# A minibinder against Halioglobus phosphoglycerate mutase

The starting design was a 76-residue minibinder that rested its first helix against phosphoglycerate mutase from Halioglobus.

Target sequence: MNRRLTLLRHAHAERPAGRCVGQWEHPLSTHGQRQIAALASHWTGPLPSRIVSSDIGRARQTAEILADLLNAPAPHIDVRLREISMGHWEGQSWDTLYATHQAAVDHWGQHWVDEGPPGGESAVQVAERMHAVVDQSPPGTLLVGHRGALGILLCELAGQPLTGAFNYSFANAAPVSLN

Starting design: MNPIFVMALEDLLDDVIDPDAPEILRITQEGDPDASSSSSALEIKVTEEGFERLKERIKEANSKAIRGARLELTPA

Structure prediction before any mutation:
Amino acid sequence: MNRRLTLLRHAHAERPAGRCVGQWEHPLSTHGQRQIAALASHWTGPLPSRIVSSDIGRARQTAEILADLLNAPAPHIDVRLREISMGHWEGQSWDTLYATHQAAVDHWGQHWVDEGPPGGESAVQVAERMHAVVDQSPPGTLLVGHRGALGILLCELAGQPLTGAFNYSFANAAPVSLN
Amino acid sequence: MNPIFVMALEDLLDDVIDPDAPEILRITQEGDPDASSSSSALEIKVTEEGFERLKERIKEANSKAIRGARLELTPA
Repeated sequence: MNRRLTLLRHAHAERPAGRCVGQWEHPLSTHGQRQIAALASHWTGPLPSRIVSSDIGRARQTAEILADLLNAPAPHIDVRLREISMGHWEGQSWDTLYATHQAAVDHWGQHWVDEGPPGGESAVQVAERMHAVVDQSPPGTLLVGHRGALGILLCELAGQPLTGAFNYSFANAAPVSLN
Repeated sequence: MNPIFVMALEDLLDDVIDPDAPEILRITQEGDPDASSSSSALEIKVTEEGFERLKERIKEANSKAIRGARLELTPA
């Protein structure tokens, strides 16, 4: 299938060291803003005819800034492009989670494909919503999303086990083509 | 790979290096992707000058690593 889609992980954001992030909001970093400017200035190939972004701020801001710099159409928002939800664990330090909920964390680490954290998503759930976005995207679409969800999508589209989702490399603000 | 290790490795990397800095030559993931290993590493290949500048920061960052995640600094 010739999809002619581009995937983009949001630009570098202020990192909450040692914390479970998921859909937790934090702003683009100064480095991230420079990444977007560099991406726009070195953009090769056709400009996106359509941009769709996660509503999470770091992705939305990446898409908005990039669209402006490229003179591309304003982004549409699709919440199905969000990062995997980590539910009740979002914002907590991994040290605290291990100290207070070790068995649940270990269980999730072994079963994350089929089960989410409390209040969160499994990888299967993410694959379904991300696949639906790809299926509804016309050629020339740029999709702006997140590291975990994009890795899951690539496994889903390749027909590979979702356990491999974190084997894909997704640098911040580095486009990946789907054909 | 267990996503906890990937998240920990990416956090550790962001603490200590600008991946776009000219002294950073290559970043590669080490470890068996099919194993249920409790440890993983990122190999960061750098210039010799980058190695001298970063080696103490990498050592300090690794002392804070969780669940066996670590950075391995390698000079060119």

Near the start of this helix, the binder's Pro3, Ile4, Val6 and Met7 lay on a largely aromatic target surface formed by Trp94, Tyr98, Val105, Trp108, Trp112 and Phe166. Farther along, the binder's Glu10 paired with the target's Arg9 and Arg147, and Asp11 and Asp14 made polar contacts with a target loop. Binder loops also reached the target's His31, Trp94 and Tyr98.

All structures and binding effects described here came from computer modelling, with nothing measured in the laboratory. Each variant was made from the best design so far and compared with it.

## Aspartate 14 to tyrosine

The binder's Asp14, on the first helix, formed a salt bridge with the target's Arg15. Replacing it with tyrosine was predicted to diminish binding, and the variant was set aside. The model could not place it reliably. A bulky, neutral ring probably made a poor substitute for a carboxylate beside arginine.

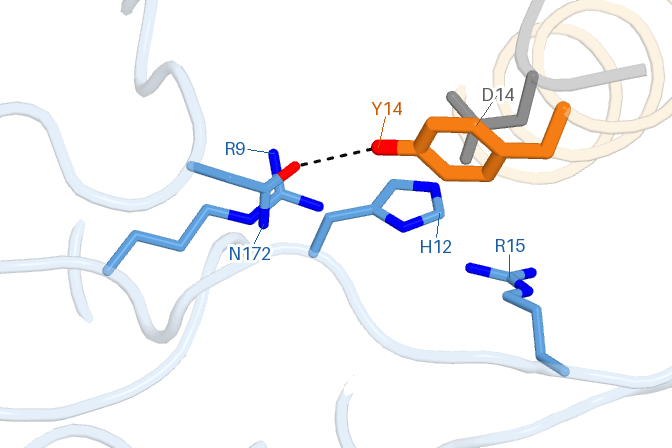
Aspartate 14 to tyrosine near the target's Arg9, His12 and Arg15, with the old side chain gray, the new one orange and target residues blue. Only one of the repeated predictions is pictured each time, with dashes for its possible hydrogen bonds; a bond that most other predictions lack is treated as absent in the text.

## Methionine 1 to glutamate

The binder's terminal Met1 only grazed the target's Trp112, Thr163, Phe166 and Asn167. With glutamate there, computed binding went down, so methionine stayed. No dependable pose emerged, but a charge may have been unwelcome at the edge of the aromatic surface.

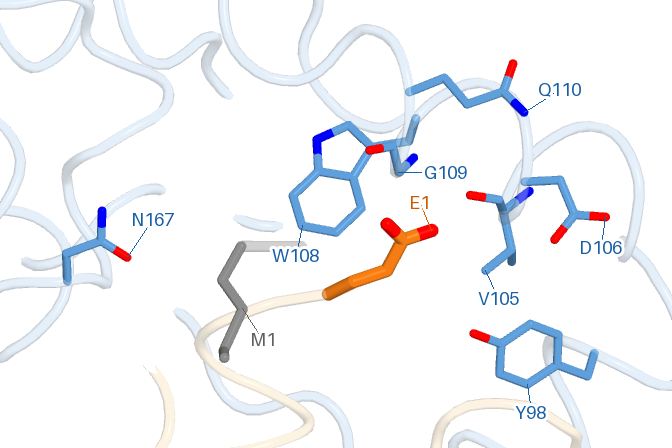
Methionine 1 to glutamate, overlaid on the earlier pose, with target residues including Trp108, Gly109 and Asn167.

## Asparagine 2 to aspartate and aspartate 20 to tryptophan

Both mutations fell in binder loops, where Asn2 brushed the target's Gly109 and Asp20 lay against its His31. The pair was computed to be unfavorable and was dropped. The variant's placement was uncertain, and neither mutation could be blamed individually.

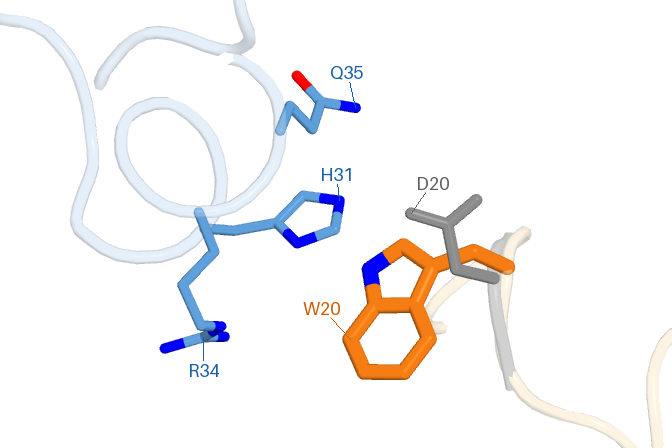
Aspartate 20 to tryptophan, overlaid on the earlier pose, beside the target's His31, Arg34 and Gln35.

## Proline 3 to arginine

At the head of the binder's helix, Pro3 nestled against the target's Trp108, Trp112 and Phe166. The arginine variant was predicted to bind more weakly, leaving the starting design in place. It had no trustworthy pose. Proline suits the first turn of a helix and presents a compact nonpolar ring, advantages that a long, charged side chain presumably gave up.

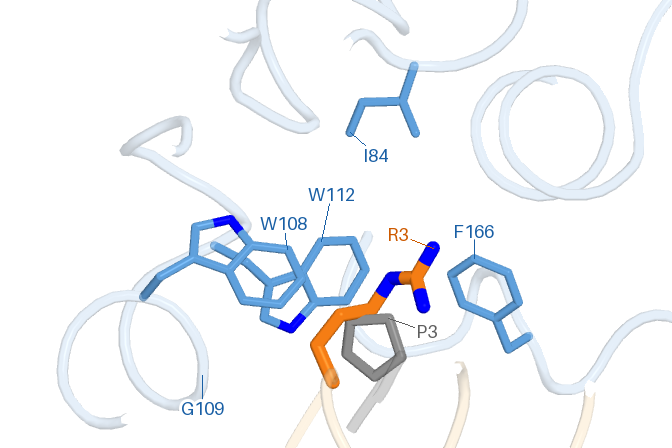
Proline 3 to arginine among the target's Trp108, Trp112 and Phe166.

## Isoleucine 17 to glutamine

The binder's Ile17, in the loop after the first helix, had no consistent contact with the target. Glutamine was predicted to boost binding greatly, and this variant became the best design so far.

Gln17 settled against the target's Ala171, and the binder shifted. Its Met1 backbone gained a hydrogen bond to the target's Asn167, while its Val6 and Met7 reached the target's Arg147 and Phe166, respectively. The binder's Asp14 lost its salt bridge to the target's Arg15, and binder residues Ile66 and Arg67 no longer lay against the target's Trp94 and Tyr98. An amide can hydrogen-bond to exposed backbone as isoleucine cannot, which may have favored the new position, although the gain probably reflected the whole rearrangement.

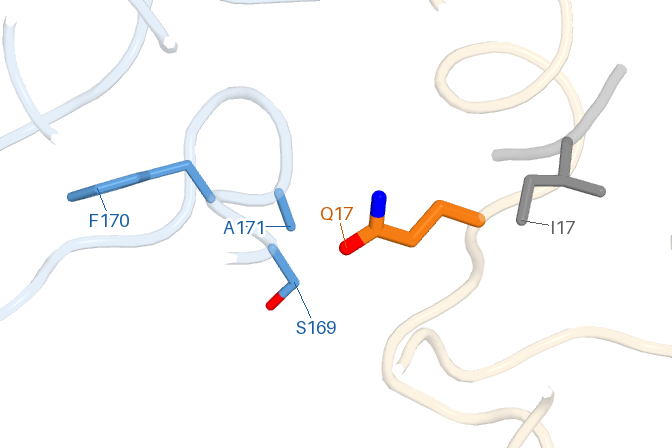
Isoleucine 17 to glutamine, with the old binder overlaid on the new pose, beside the target's Ser169, Phe170 and Ala171.

## Methionine 7 to tryptophan and serine 63 to histidine

The binder's helical Met7 now sat among the target's Met86, Trp94, Trp108 and Phe166, and its loop residue Ser63 hydrogen-bonded to the target's Asp95. Together, the mutations were predicted to diminish binding, and neither was kept.

Trp7 retained methionine's partners and added the target's Ile84. His63 traded the hydrogen bond for packing against the target's Trp94, Asp95 and Tyr98, and the binder's Lys64 paired with the target's Asp106. Broader contact thus brought no benefit. The rigid indole may have fitted less well, or the hydrogen bond may have been missed.

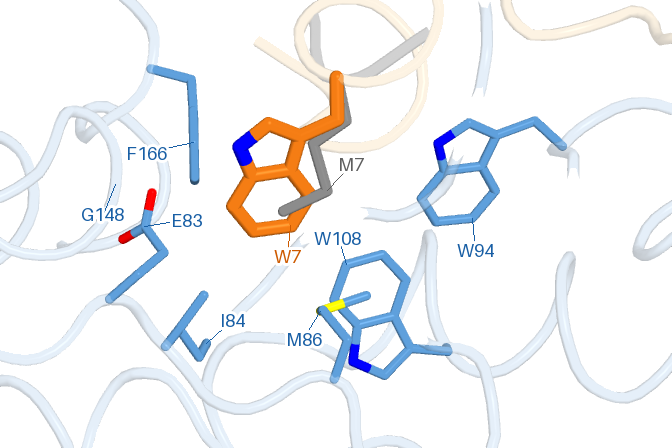
Methionine 7 to tryptophan, surrounded by target residues including Ile84, Met86, Trp94, Trp108 and Phe166.

## Aspartate 14 to serine

In the shifted pose, the binder's Asp14 formed a salt bridge with the target's Arg9. Computed binding fell when serine took its place, so aspartate remained.

Ser14 lay against the target's His12 without the ionic pair. Among other adjustments, the binder's Asp11 paired with the target's Arg15, while its Met1 lost a backbone hydrogen bond to the target's Thr163. Since both a large and a small neutral residue had fared worse here, the negative charge was probably what mattered.

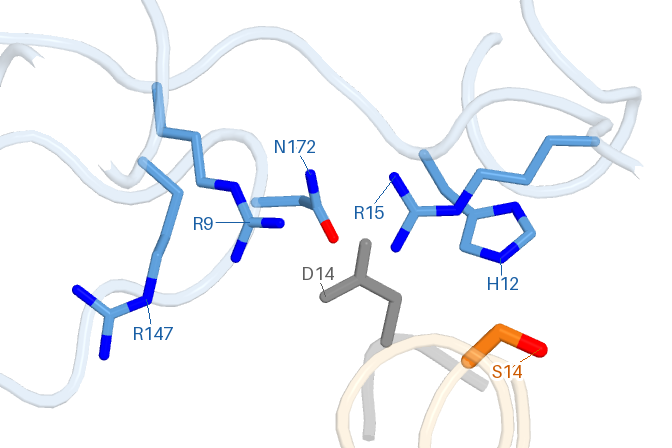
Aspartate 14 to serine near the target's Arg9, His12, Arg15 and Arg147.

## Aspartate 34 to isoleucine

The binder's loop residue Asp34 made only glancing contact with the target's Thr163. Isoleucine was computed to be unfavorable and was not adopted. It found no lasting partner, and small packing changes elsewhere did not clearly explain the result. A nonpolar side chain may simply have been left exposed to solvent.

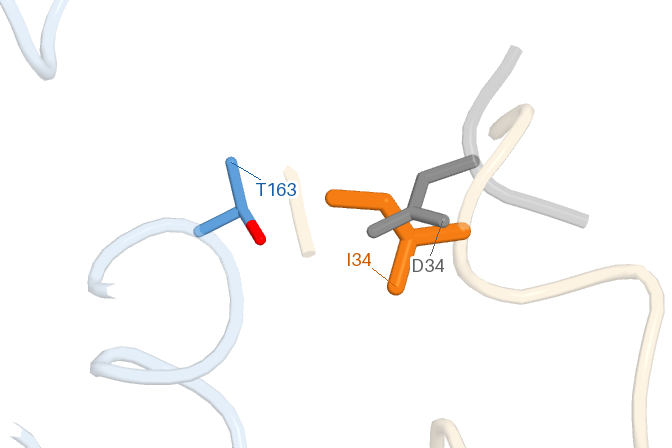
Aspartate 34 to isoleucine near the target's Thr163.

## Aspartate 11 to isoleucine

From the first helix, the binder's Asp11 lay against the target's Arg15 and Ala17 and hydrogen-bonded to the backbone of its Gly18. The isoleucine variant was predicted to bind much more weakly and was discarded.

Ile11 kept only the contact with the target's Arg15. The pose moved, separating the binder's Met1 from its hydrogen-bond partner, the target's Thr163, and the binder's Met7 from the target's Trp108. Aspartate's hold on the target loop, which a hydrocarbon side chain cannot reproduce, probably helped keep the whole helix in register.

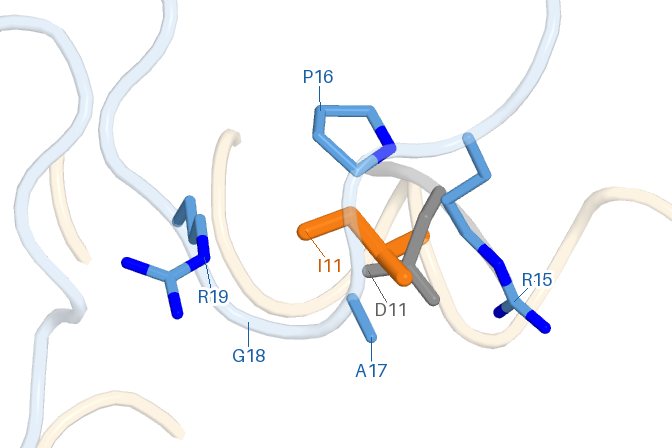
Aspartate 11 to isoleucine beside the target loop running from Arg15 to Arg19.

## Isoleucine 4 to methionine

The binder's helical Ile4 was lodged against the target's Trp94, Tyr98 and Trp108. Methionine sent computed binding sharply down, so isoleucine was retained. The model found no convincing arrangement for this complex. Both residues are nonpolar, which suggested that isoleucine's compact, branched shape mattered as well as its hydrophobicity.

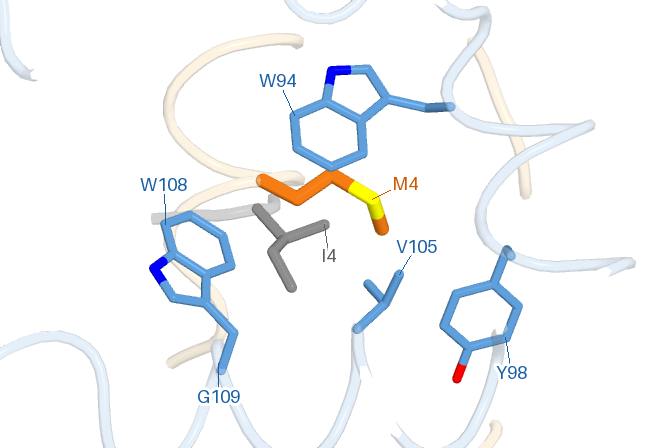
Isoleucine 4 to methionine among the target's Trp94, Tyr98, Val105 and Trp108.

## Serine 40 to threonine

Ser40, in a binder loop, just skimmed the target's Asn167. Threonine was predicted to diminish binding and was not carried forward. It made the same faint contact. Elsewhere, the binder's Asp14 regained a salt bridge with the target's Arg15, and its Val6 left the target's Arg147. These changes offered no clear explanation.

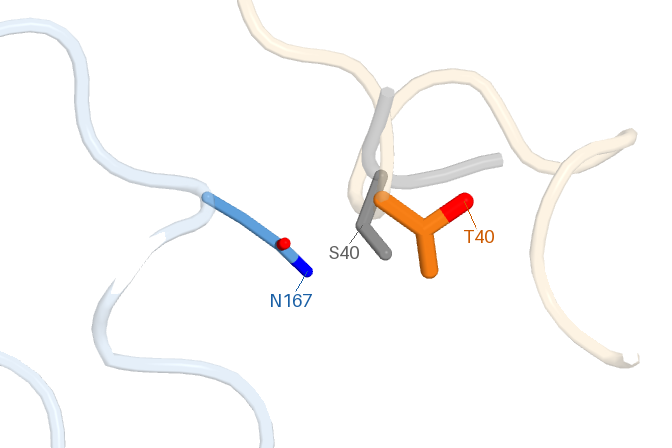
Serine 40 to threonine beside the target's Asn167.

## Glutamate 23 to leucine and serine 39 to glutamate

Neither Glu23, on the binder's first strand, nor Ser39, in a loop, touched the target consistently. The double variant was predicted to bind more tightly and became the best design so far, with Gln17 retained.

The new side chains also stayed clear of the target. However, the binder's Pro19 now met the target's Ala171, the backbone of its Lys64 hydrogen-bonded to the target's Asp95, and its Glu10 packed against the target's Arg147. The benefit was presumably indirect, perhaps through the binder's own conformation, and could not be assigned to either mutation.

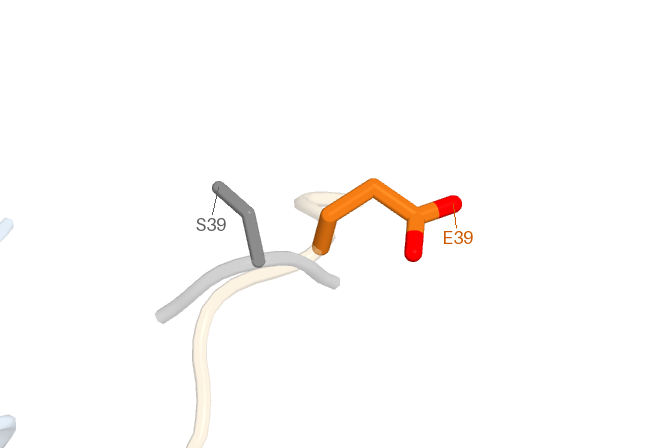
Serine 39 to glutamate, with the old binder overlaid on the new pose and no target residue near enough to draw.

## Aspartate 15 to histidine

Near the end of the first helix, the binder's Asp15 hydrogen-bonded to the target's His12. Histidine was computed to be unfavorable, so aspartate stayed.

His15 lay against the target's His31 instead, and the binder's Asp14 took over the bond to the target's His12. Meanwhile, the binder's Met7 and Ala8 lost contact with the target's Trp108 and Trp94, respectively. Rearranging the polar end of the helix may have loosened its nonpolar end.

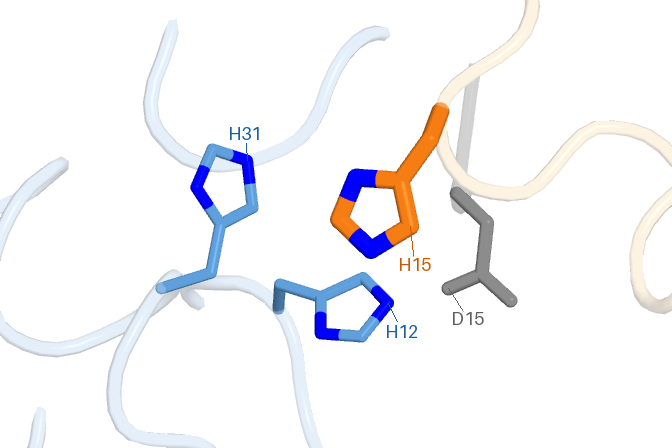
Aspartate 15 to histidine near the target's His12 and His31.

## Proline 3 to tryptophan and isoleucine 4 to methionine

The binder's Pro3 rested on the target's Trp108, Trp112 and Phe166, and its Ile4 on the target's Trp94, Tyr98, Val105 and Trp108. This variant was predicted to bind far more weakly and was set aside.

Trp3 kept proline's partners and added the target's Gly148, but binder residues Met4 and Met7 both lacked contact with the target's Trp108. The binder's Met1 also lost its backbone hydrogen bonds. Methionine at position 4 had already been very unfavorable alone, so it may have accounted for much of the decline, leaving tryptophan's effect unresolved.

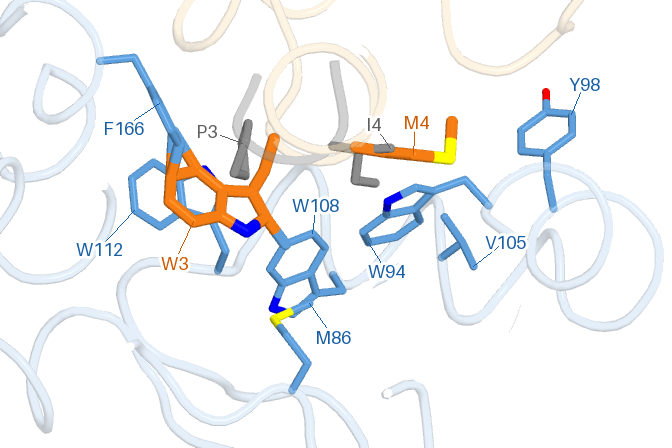
Proline 3 to tryptophan and isoleucine 4 to methionine against target residues including Trp94, Tyr98, Trp108, Trp112 and Phe166.

## Methionine 7 to serine and isoleucine 44 to valine

The binder's Met7 filled the space between the target's Met86, Trp94, Trp108 and Phe166, whereas Ile44, on its second strand, only brushed the target's Ser169. Computed binding dropped steeply, and both mutations were rejected.

Ser7 scarcely reached the target's Trp94, and Val44 had no stable contact. The binder's Ile4 and Ala8 also lost some packing, and its Glu10 lost a salt bridge to the target's Arg15, although its Asp11 gained one. Emptying the nonpolar pocket was the likelier cause, but the mutations were not tested separately.

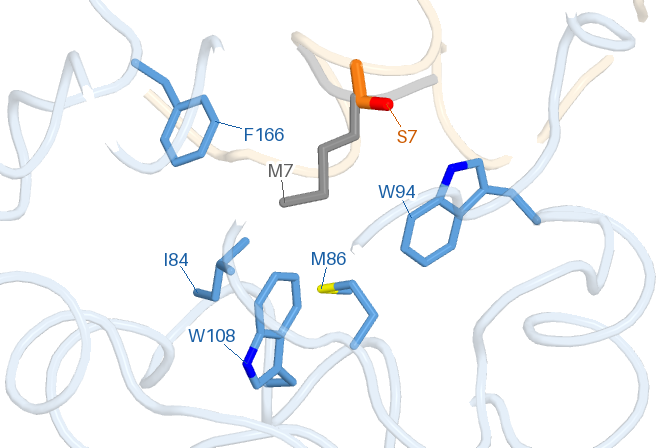
Methionine 7 to serine among the target's Met86, Trp94, Trp108 and Phe166.

## The final design

The best design overall carried isoleucine 17 to glutamine, glutamate 23 to leucine and serine 39 to glutamate. It was predicted to bind much more tightly than the starting design, with a confidently modelled interface.

Final design: MNPIFVMALEDLLDDVQDPDAPLILRITQEGDPDASSSESALEIKVTEEGFERLKERIKEANSKAIRGARLELTPA

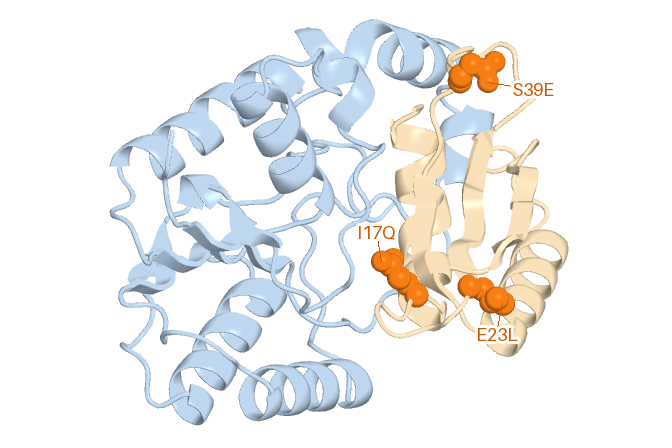
The final complex, with the target pale blue, the binder pale orange and the side chains that differ from the start shown as orange spheres.

## What this target wants from a binder

The predictions favored a helix with a nonpolar end and an acidic end. Against the target's aromatic surface around Trp94, Trp108 and Phe166, they favored a compact proline at binder position 3, a branched isoleucine at 4 and a flexible methionine at 7. Farther along, they favored aspartates at 11, 14 and 15, facing the target's Gly18 backbone, Arg9 and His12, respectively. The binder's Glu10 paired with the target's Arg9, Arg15 and Arg147, although it lay near the target's Glu83 and was never varied.

Beyond the helix, the predictions favored glutamine at binder position 17, which in the final model hydrogen-bonded to the backbone of the target's Ala171. Hydrogen bonds from the binder's Met1, Glu43, Ser63 and Lys64 secured the edges, and the pair of Leu23 and Glu39 appeared to help indirectly.

The predictions argued against adding charge at binder positions 1 or 3, removing it at 11, 14 or 15, or treating methionine as equivalent to isoleucine at 4. Variants that enlarged or shrank residue 7 also fared worse, though each carried a second mutation. Extra contacts alone were no assurance of tighter predicted binding.